The target is a DUF4440 domain-containing protein from Shimia thalassica.

Target sequence: MTQKTDNETTLTEILAYEEKVWGALVAGDPEADGALLSEDFLRVYTSGYSDRAAHMAEVEDGPSMAEYRLSEARLMDLGEGLVLLAYRADFRKPQSPDWDAMYISSIWKATPSGWINIFSQDTPAT

Starting minibinder: PSGLTPEERRRMIERLLRRLVRYMDVDEILENYSDEELIRALREMAREVLKDPEELRFFLDYMREEPEAFVKLARSVMDRWMRA

Predicted structure:
């Protein structure tokens, strides 16, 4: 019962955490980015795997995103303090005038102080 | 320098590539450039951006010595740059 009535609150909270990650990419702030990622964070690309340090490295020399809009968010409860957030991101890279889009899945783990991102993967939108 | 493992050299090149791709039209390159055009574009960008002569020499030497590995690494860095 409590879990059901709090589902929209949890979605809003997790989406706010996801927005913090995007905010770090826009600010070019590797410490803010890394603070939201677990030590064993896994990211999957078509080119292979990467980790927390590699994700932070994308913004060491400045922003990796110019603008973004997140939409179509939905939450999947995985149990054991784990949730999957799936959403659409529309974004623009710093040197591009064009917008692009992807659908993203991320997994967040509950901690005493909030949530930490342990996994992400995206798929280009068509 | 001469004591770097292949993986250490790769990581150093990867770091330098990350500094360059932010100034490039990466999606155009990934969609339309041949390997030769990619190498040429990165050589030109490296000369413009890498002000430390030792870093530039290291980068250019890797390109010349390991061109196939360089292209694979560069395209991987560019792919990651285009994703969230």
């Amino acid at each position: 019962m409590t879990q059901k009535t709090d589902n929209e609150t949890t979605l809003t909270e997790i989406l706010a955490y996801e927005e913090k990650v995007w905010g770090a990419l826009v600010a070019g702030d590797p410490e803010a980015d890394g603070a939201l990622l677990s030590e064993d964070f896994l990211r999957v690309y078509t080119s292979g795997y990467s980790d927390r340090a590699a994700h932070m490295a994308e913004v060491e020399d400045g922003p990796s995103m110019a603008e973004y809009r997140l939409s179509e968010a939905r939450l999947m409860d995985l149990g054991e303090g784990l949730v999957l957030l799936a959403y659409r991101a529309d974004f623009r890279k710093p040197q591009s005038p064009d917008w692009d889009a992807m659908y993203i899945s991320s997994i967040w783990k509950a901690t005493p102080s909030g949530w930490i991102n342990i996994f992400s993967q995206d798929t280009p939108a068509t | 320098p001469s004591g770097l493992t292949p993986e250490e050299r790769r990581r150093m090149i990867e770091r330098l590539l990350r500094r360059l791709v932010r100034y490039m039209d990466v999606d155009e390159i990934l969609e339309n450039y041949s390997d030769e055009e990619l190498i040429r574009a990165l050589r030109e960008m490296a000369r413009e951006v890498l002000k430390d002569p030792e870093e530039l020499r290291f980068f250019l030497d890797y390109m010349r010595e390991e061109p196939e590995a360089f292209v694979k690494l560069a395209r991987s860095v560019m792919d990651r740059w285009m994703r969230a």

All structures and outcomes here were computed, and none has been measured in the lab.

## Design 1: Trp81→Gln

The binder's Trp81, in helix 5, rested against the target's Ser64, Lys93 and Pro94, with its backbone hydrogen-bonded to Lys93. Replacing it with glutamine was predicted to weaken binding greatly. No reliable bound arrangement emerged, suggesting that a flexible amide could not stand in for the broad indole ring. The starting sequence remained the working design.

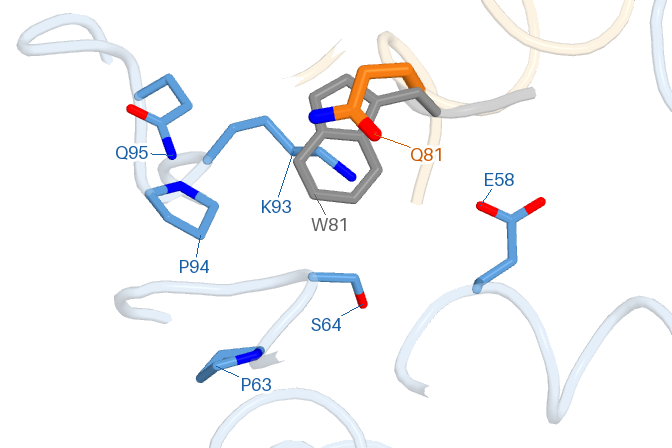
Trp81→Gln near target Ser64, Lys93 and Pro94, with the old side chain gray, the new one orange and target residues blue. Only one of the repeated predictions is pictured each time, with dashes for its possible hydrogen bonds; a bond that most other predictions lack is treated as absent in the text.

## Design 2: Arg83→Gly

Arg83, in the binder's C-terminal tail, touched target Tyr45 and Pro124 and formed both a salt bridge and a hydrogen bond with Asp122. With glycine there, predicted affinity increased, and this became the working design.

Gly83 only grazed the target. The neighboring Ala84 lost contact with target Met102, and its backbone now bonded to His55 and Asp122 instead of Arg43. Glycine's flexibility may have let the tail settle well enough to outweigh the lost salt bridge.

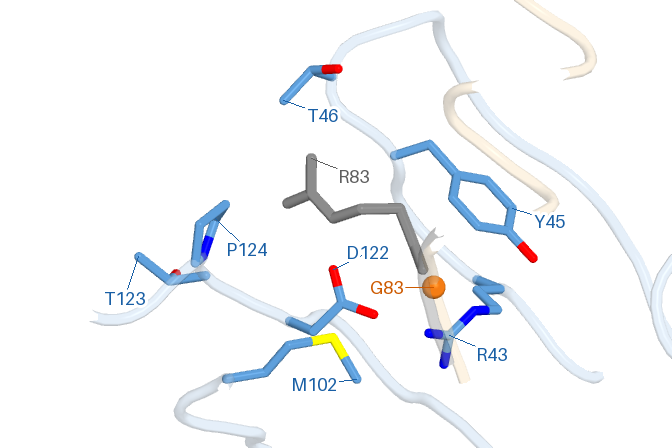
Arg83→Gly with target Arg43, Tyr45, Met102, Asp122 and Pro124.

## Design 3: Met82→Glu/Ala84→Trp

Met82, at the end of helix 5, lay against target Phe91 and Lys93, while the terminal Ala84 touched target Trp22. The predicted effect of mutating both was strongly negative, and the binder could no longer be placed with confidence. A charge beside Phe91 or a rigid ring at the tail's tip could each be responsible. Neither mutation was kept.

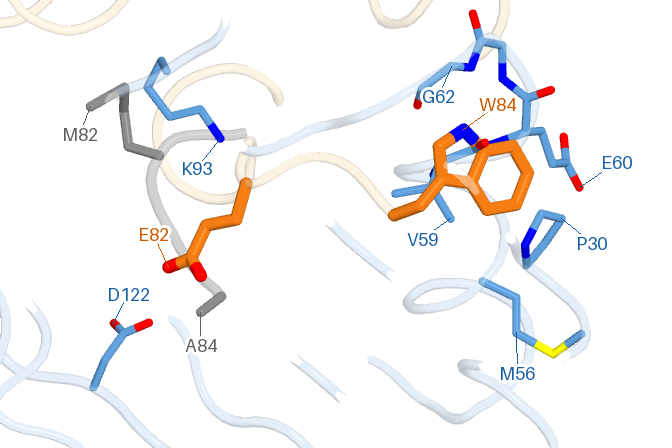
Met82→Glu/Ala84→Trp laid onto the working design's pose, with target residues including Met56, Lys93 and Asp122.

## Design 4: Trp81→Glu

This mutation put an acid in place of the ring that covered target Ser64, Lys93 and Pro94. Predicted affinity fell sharply, leaving no dependable model of the complex. Glutamate could in principle pair with Lys93, but that possibility apparently did not make up for the lost packing.

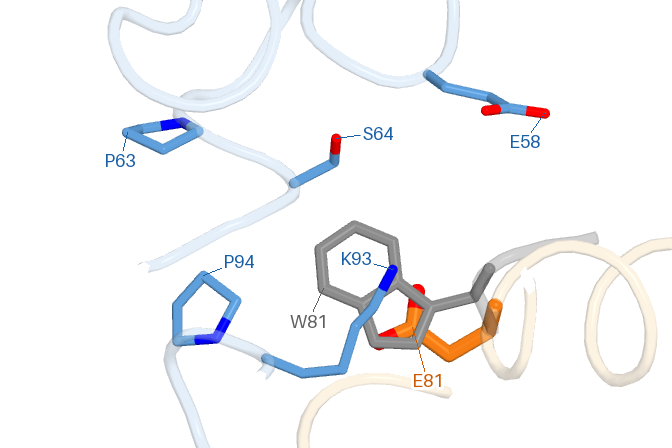
Trp81→Glu beside target Glu58, Ser64, Lys93 and Pro94.

## Design 5: Arg19→Pro/Arg80→His

Arg19 in helix 1 only brushed target Asp61, and Arg80 in helix 5 leaned on target Tyr45. Together, the mutations were predicted to weaken binding severely, and the binder's position became uncertain. Proline lacks the backbone hydrogen that a helix relies on, so it may have disrupted helix 1, though the histidine could also have contributed.

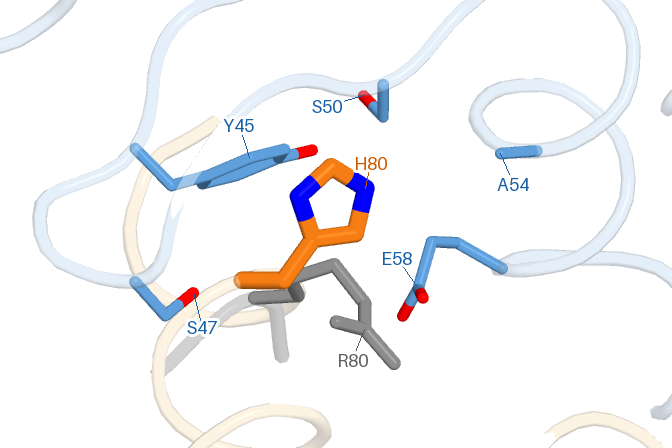
Arg80→His laid onto the working design's pose, near target Tyr45, Ser47 and Glu58.

## Design 6: Met78→Ala/Ala84→Arg

Met78 in helix 5 had no consistent contact with the target, while Ala84 touched target Trp22 and bonded through its backbone to His55 and Asp122. Predicted affinity was essentially unchanged, so the pair was not carried forward.

Arg84 nevertheless reached much further into the target, adding a salt bridge to Glu18, hydrogen bonds to Asn117 and Ser120, and packing against Val21 and Ile104. Binder Asp79 also replaced Arg80 against target Tyr45. The cost of burying a charge, or of trimming Met78, may have offset the gains.

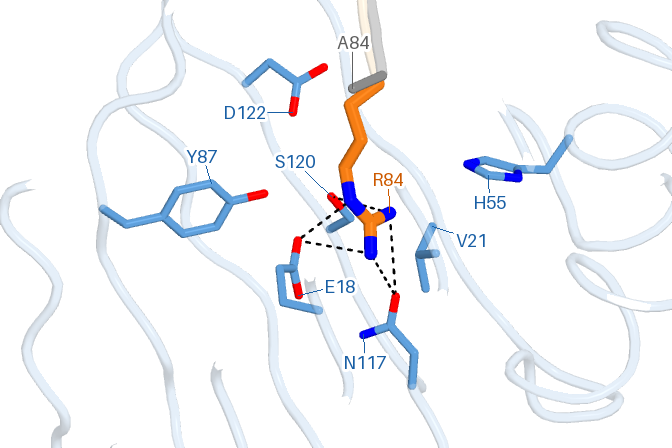
Ala84→Arg among target Glu18, Val21, Asn117 and Ser120.

## Design 7: Trp81→Thr

Here a small, branched side chain replaced the tryptophan lying on target Ser64, Lys93 and Pro94. The predicted effect was large and negative, with no trustworthy binding geometry. Threonine probably offered too little surface for this patch, and it also tends to sit poorly in helices.

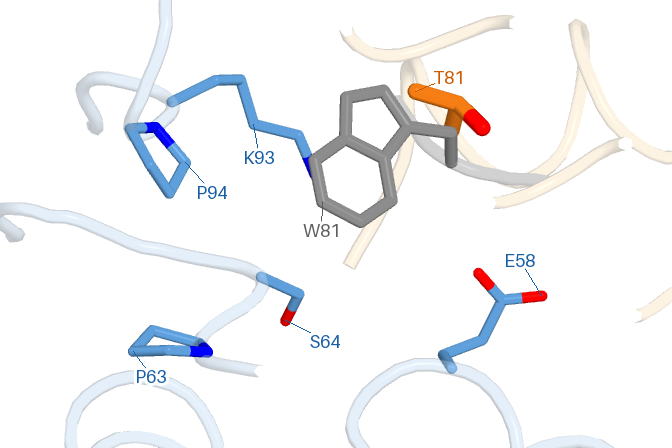
Trp81→Thr with target Pro63, Ser64, Lys93 and Pro94.

## Design 8: Arg22→Lys

Arg22 in helix 1 lay along a target loop at Asp61 and Gly62, hydrogen-bonding to the backbone of Gly62 and Pro63. Lysine decreased predicted affinity, and arginine stayed.

Lys22 touched only Asp61 and bonded to its backbone, while a few contacts shifted elsewhere. Since both residues are positive, shape is the likely difference: arginine's flat guanidinium group can bridge neighboring backbone carbonyls more readily than lysine's single amine.

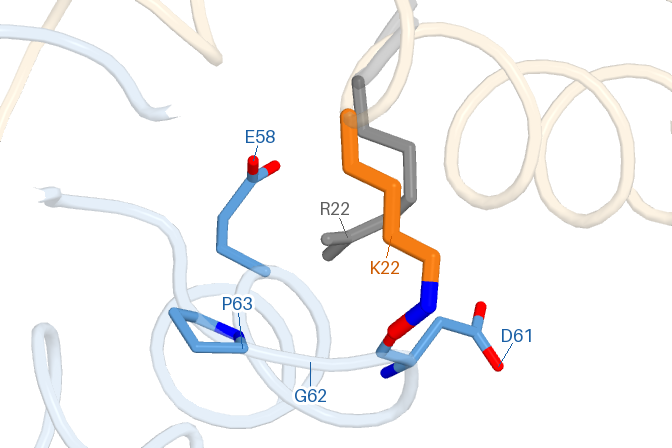
Arg22→Lys beside target Glu58, Asp61, Gly62 and Pro63.

## Design 9: Asp27→Lys

Asp27, in the binder's helix 2, sat close to another negative charge, target Asp100. The switch to lysine was predicted to strengthen binding, and it joined Gly83 in the working design.

Lys27 packed against Asp100 and formed a salt bridge with it, and binder Arg80 gained a salt bridge to target Glu58. Turning a repulsion into an attraction is the simplest explanation.

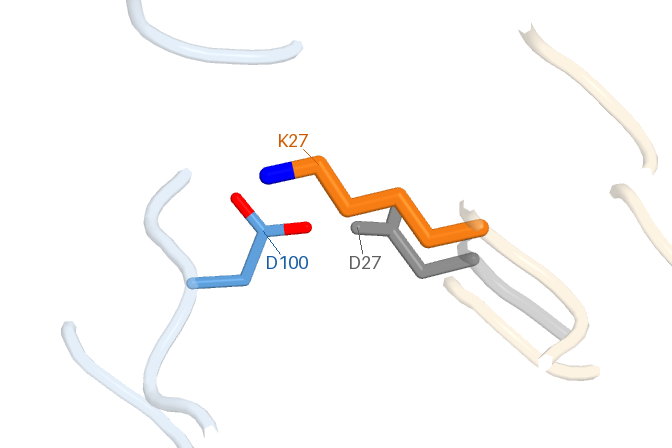
Asp27→Lys next to target Asp100.

## Design 10: Ala84→Arg

Ala84, still touching target Trp22 and bonded to His55 and Asp122, was now mutated alone. The predicted effect was neutral, and the working design kept alanine.

Arg84 made the same contacts as in design 6. Elsewhere, binder Arg18 lost its salt bridge to target Glu60, and binder Arg80 lost its hold on target Tyr45 and Glu58. Gains at the tail may have been canceled by those losses.

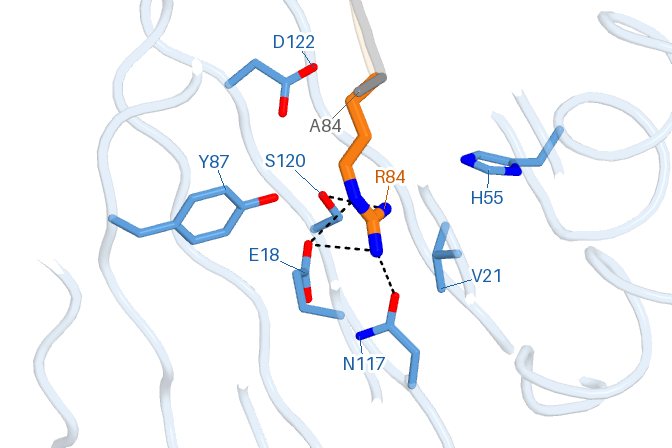
Ala84→Arg with target Glu18, His55, Asn117, Ser120 and Asp122.

## Design 11: Gly83→Lys/Ala84→Lys

In the binder's tail, Gly83 skimmed target residues including Arg43 and Lys93, and Ala84 sat against target Trp22. With lysine at both positions, predicted affinity dropped steeply.

The binder shifted, neither lysine found a steady partner, and binder Asp79 and Arg80 lost their bonds to target Ser47 and Glu58. Losing glycine's flexibility or adding charge near Arg43 and Lys93 may have dislodged the tail, but the two mutations cannot be separated.

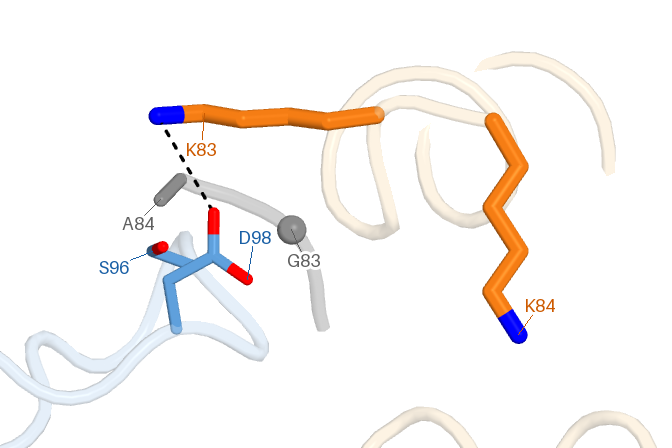
Gly83→Lys/Ala84→Lys with the earlier binder laid onto the new pose, near target Ser96 and Asp98.

## Design 12: Arg19→Gly/Trp81→Lys

Arg19 made only glancing contact with target Asp61, whereas Trp81 covered target Ser64, Lys93 and Pro94. This pair was predicted to weaken binding greatly and gave no convincing complex. The earlier Trp81 variants suggest that losing the ring was enough, although glycine may also have loosened helix 1.

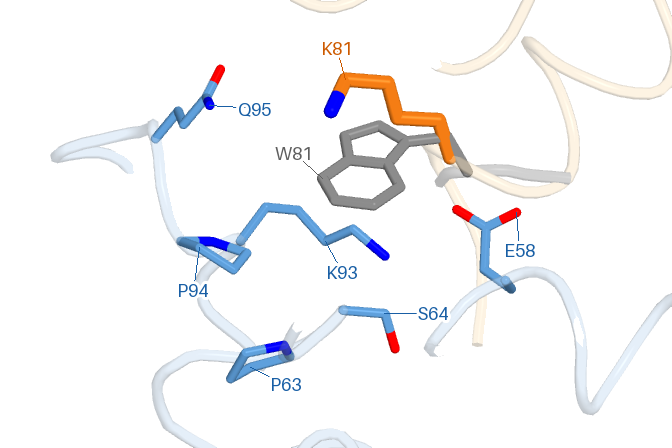
Trp81→Lys near target Ser64, Lys93, Pro94 and Gln95.

## Design 13: Arg80→Val/Trp81→Gln

These helix 5 neighbors held different parts of the target, Arg80 at Tyr45 and Glu58, and Trp81 around Lys93. The predicted effect was strongly negative, and the binding mode was unresolved. Trp81→Gln alone had done similar damage to the starting design, so little can be inferred about valine beyond its failure to compensate.

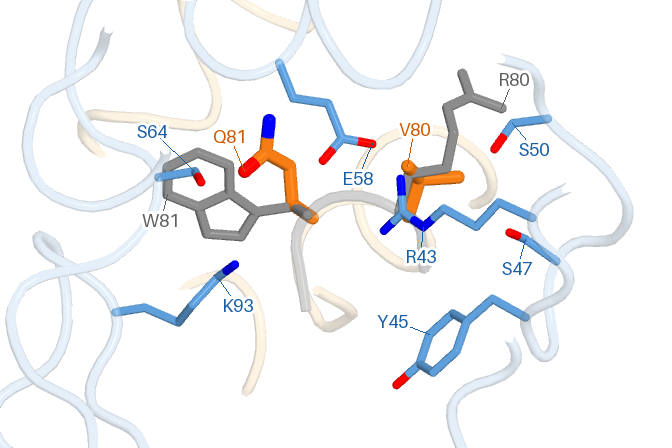
Arg80→Val/Trp81→Gln with target Tyr45, Glu58, Ser64 and Lys93.

## Design 14: Arg15→Asn

Arg15 in helix 1 formed salt bridges with target Glu60 and Asp61. Asparagine left predicted affinity about the same and was not adopted.

Asn15 had no lasting target contact. The salt bridges from binder Arg18 and Arg80 also disappeared, as did Arg80's packing on target Tyr45. The contacts do not explain the neutral result, though salt bridges exposed to water often contribute little.

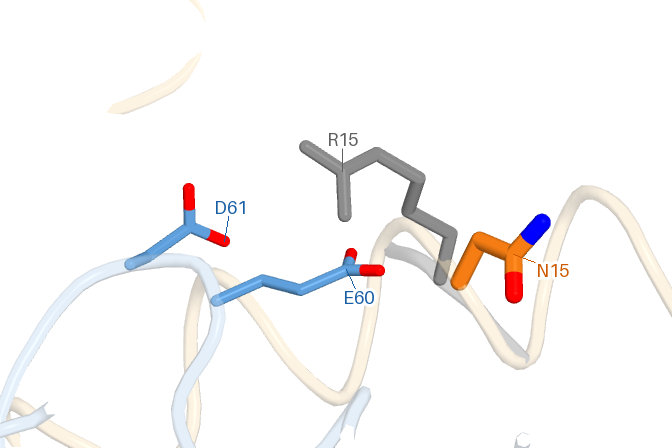
Arg15→Asn beside target Glu60 and Asp61.

## Design 15: Ile13→Val/Ala84→Arg

Ile13 in helix 1 made no regular contact with the target, and Ala84 met target Trp22, His55 and Asp122. Predicted affinity increased, and both mutations entered the working design.

Arg84 again built its network around target Glu18, but this time binder Arg18 and Arg80 kept their salt bridges, and binder Asp79 gained packing on target Thr46. Val13 stayed out of the interface. Because Arg84 alone had been neutral, valine may have adjusted the binder's internal packing so that these contacts could coexist. It was never tested by itself.

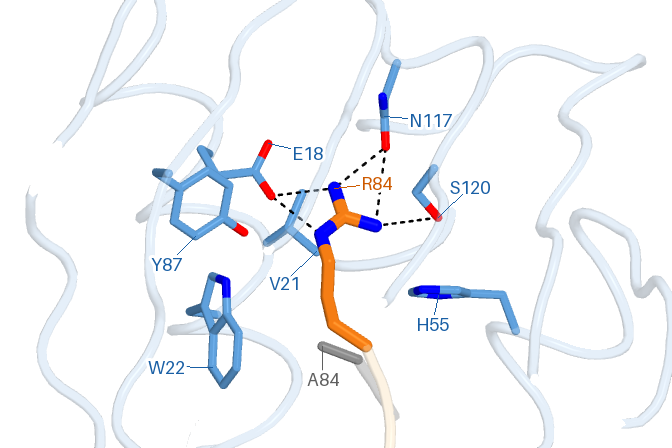
Ala84→Arg among target Glu18, Val21, Trp22, Asn117 and Ser120.

## Design 16: Arg80→His

Arg80 now packed against target Tyr45 and Glu58, with a hydrogen bond to the first and a salt bridge to the second. Histidine was predicted to weaken binding and was set aside.

His80 kept a backbone hydrogen bond to target Arg43 but turned to Ser47 and Gly48. Among other shifts, binder Ser76 lost its bond to target Tyr45. Shorter and mostly uncharged, histidine probably could not hold Tyr45 and Glu58 as arginine had.

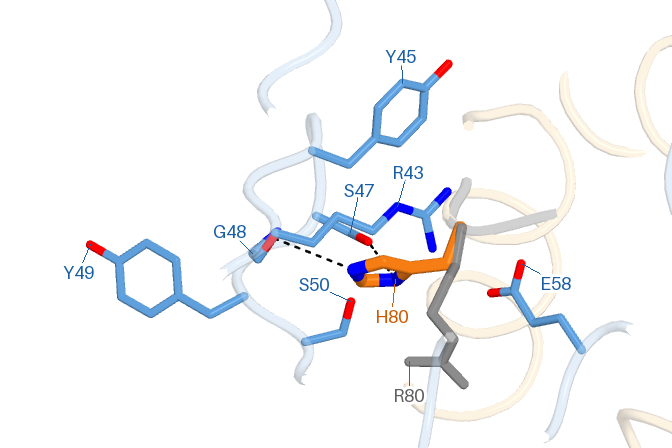
Arg80→His with target Arg43, Tyr45, Ser47, Gly48 and Glu58.

## Design 17: Trp81→Val

A small hydrophobic residue replaced the ring on target Ser64, Lys93 and Pro94. Predicted affinity decreased sharply. Val81 retained the backbone hydrogen bond to Lys93 but none of the packing, which suggests that this position needs tryptophan's size and flat shape, and that hydrophobicity alone is not enough.

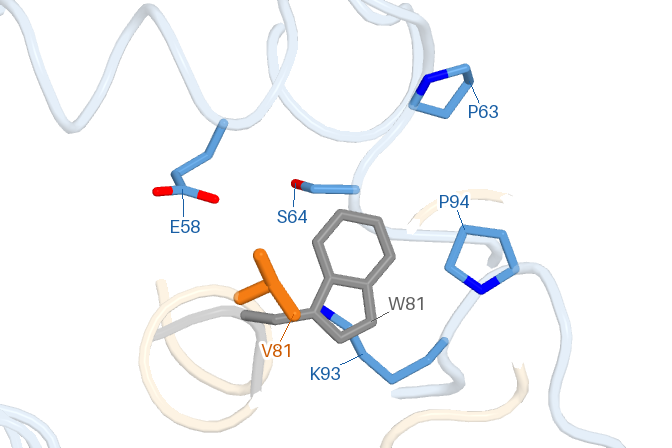
Trp81→Val beside target Ser64, Lys93 and Pro94.

## What the predictions favor

Design 15 was the best overall, with predicted binding far stronger than the starting design's. It carried Ile13→Val/Asp27→Lys/Arg83→Gly/Ala84→Arg.

Final sequence: PSGLTPEERRRMVERLLRRLVRYMDVKEILENYSDEELIRALREMAREVLKDPEELRFFLDYMREEPEAFVKLARSVMDRWMGR

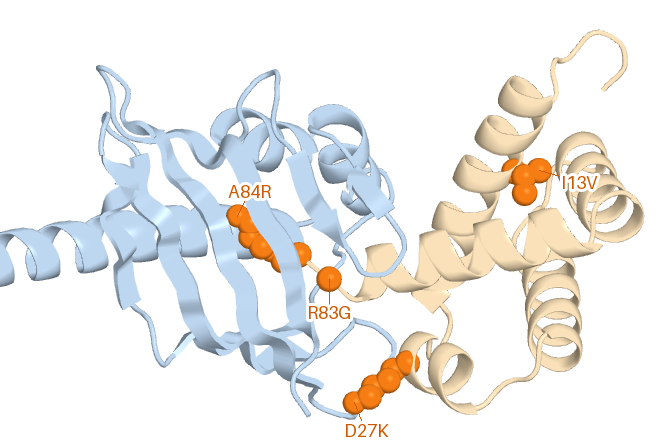
The whole final complex, with the target pale blue, the binder pale orange and side chains that differ from the start as orange spheres.

Above all, the predictions favor tryptophan at binder position 81, spread over target Ser64, Lys93 and Pro94. They prefer arginine at 22 to bond with the backbone of target Gly62 and Pro63, arginine at 80 to span target Tyr45 and Glu58, and a positive charge at 27 opposite target Asp100. Binder Asp79 and Met82 add polar and hydrophobic contacts, though neither was mutated alone. In the tail, the favored arrangement is a flexible glycine at 83 followed by an arginine reaching target Glu18, which came out ahead only alongside Val13.

The predictions argue against smaller or polar replacements for Trp81, lysine at 22, histidine at 80 and an acid at 27. They also disfavor the pairs Glu82/Trp84, Lys83/Lys84 and Pro19/His80. A longer list of contacts did not by itself raise predicted affinity, so each mutation is best judged by what happens across the whole interface.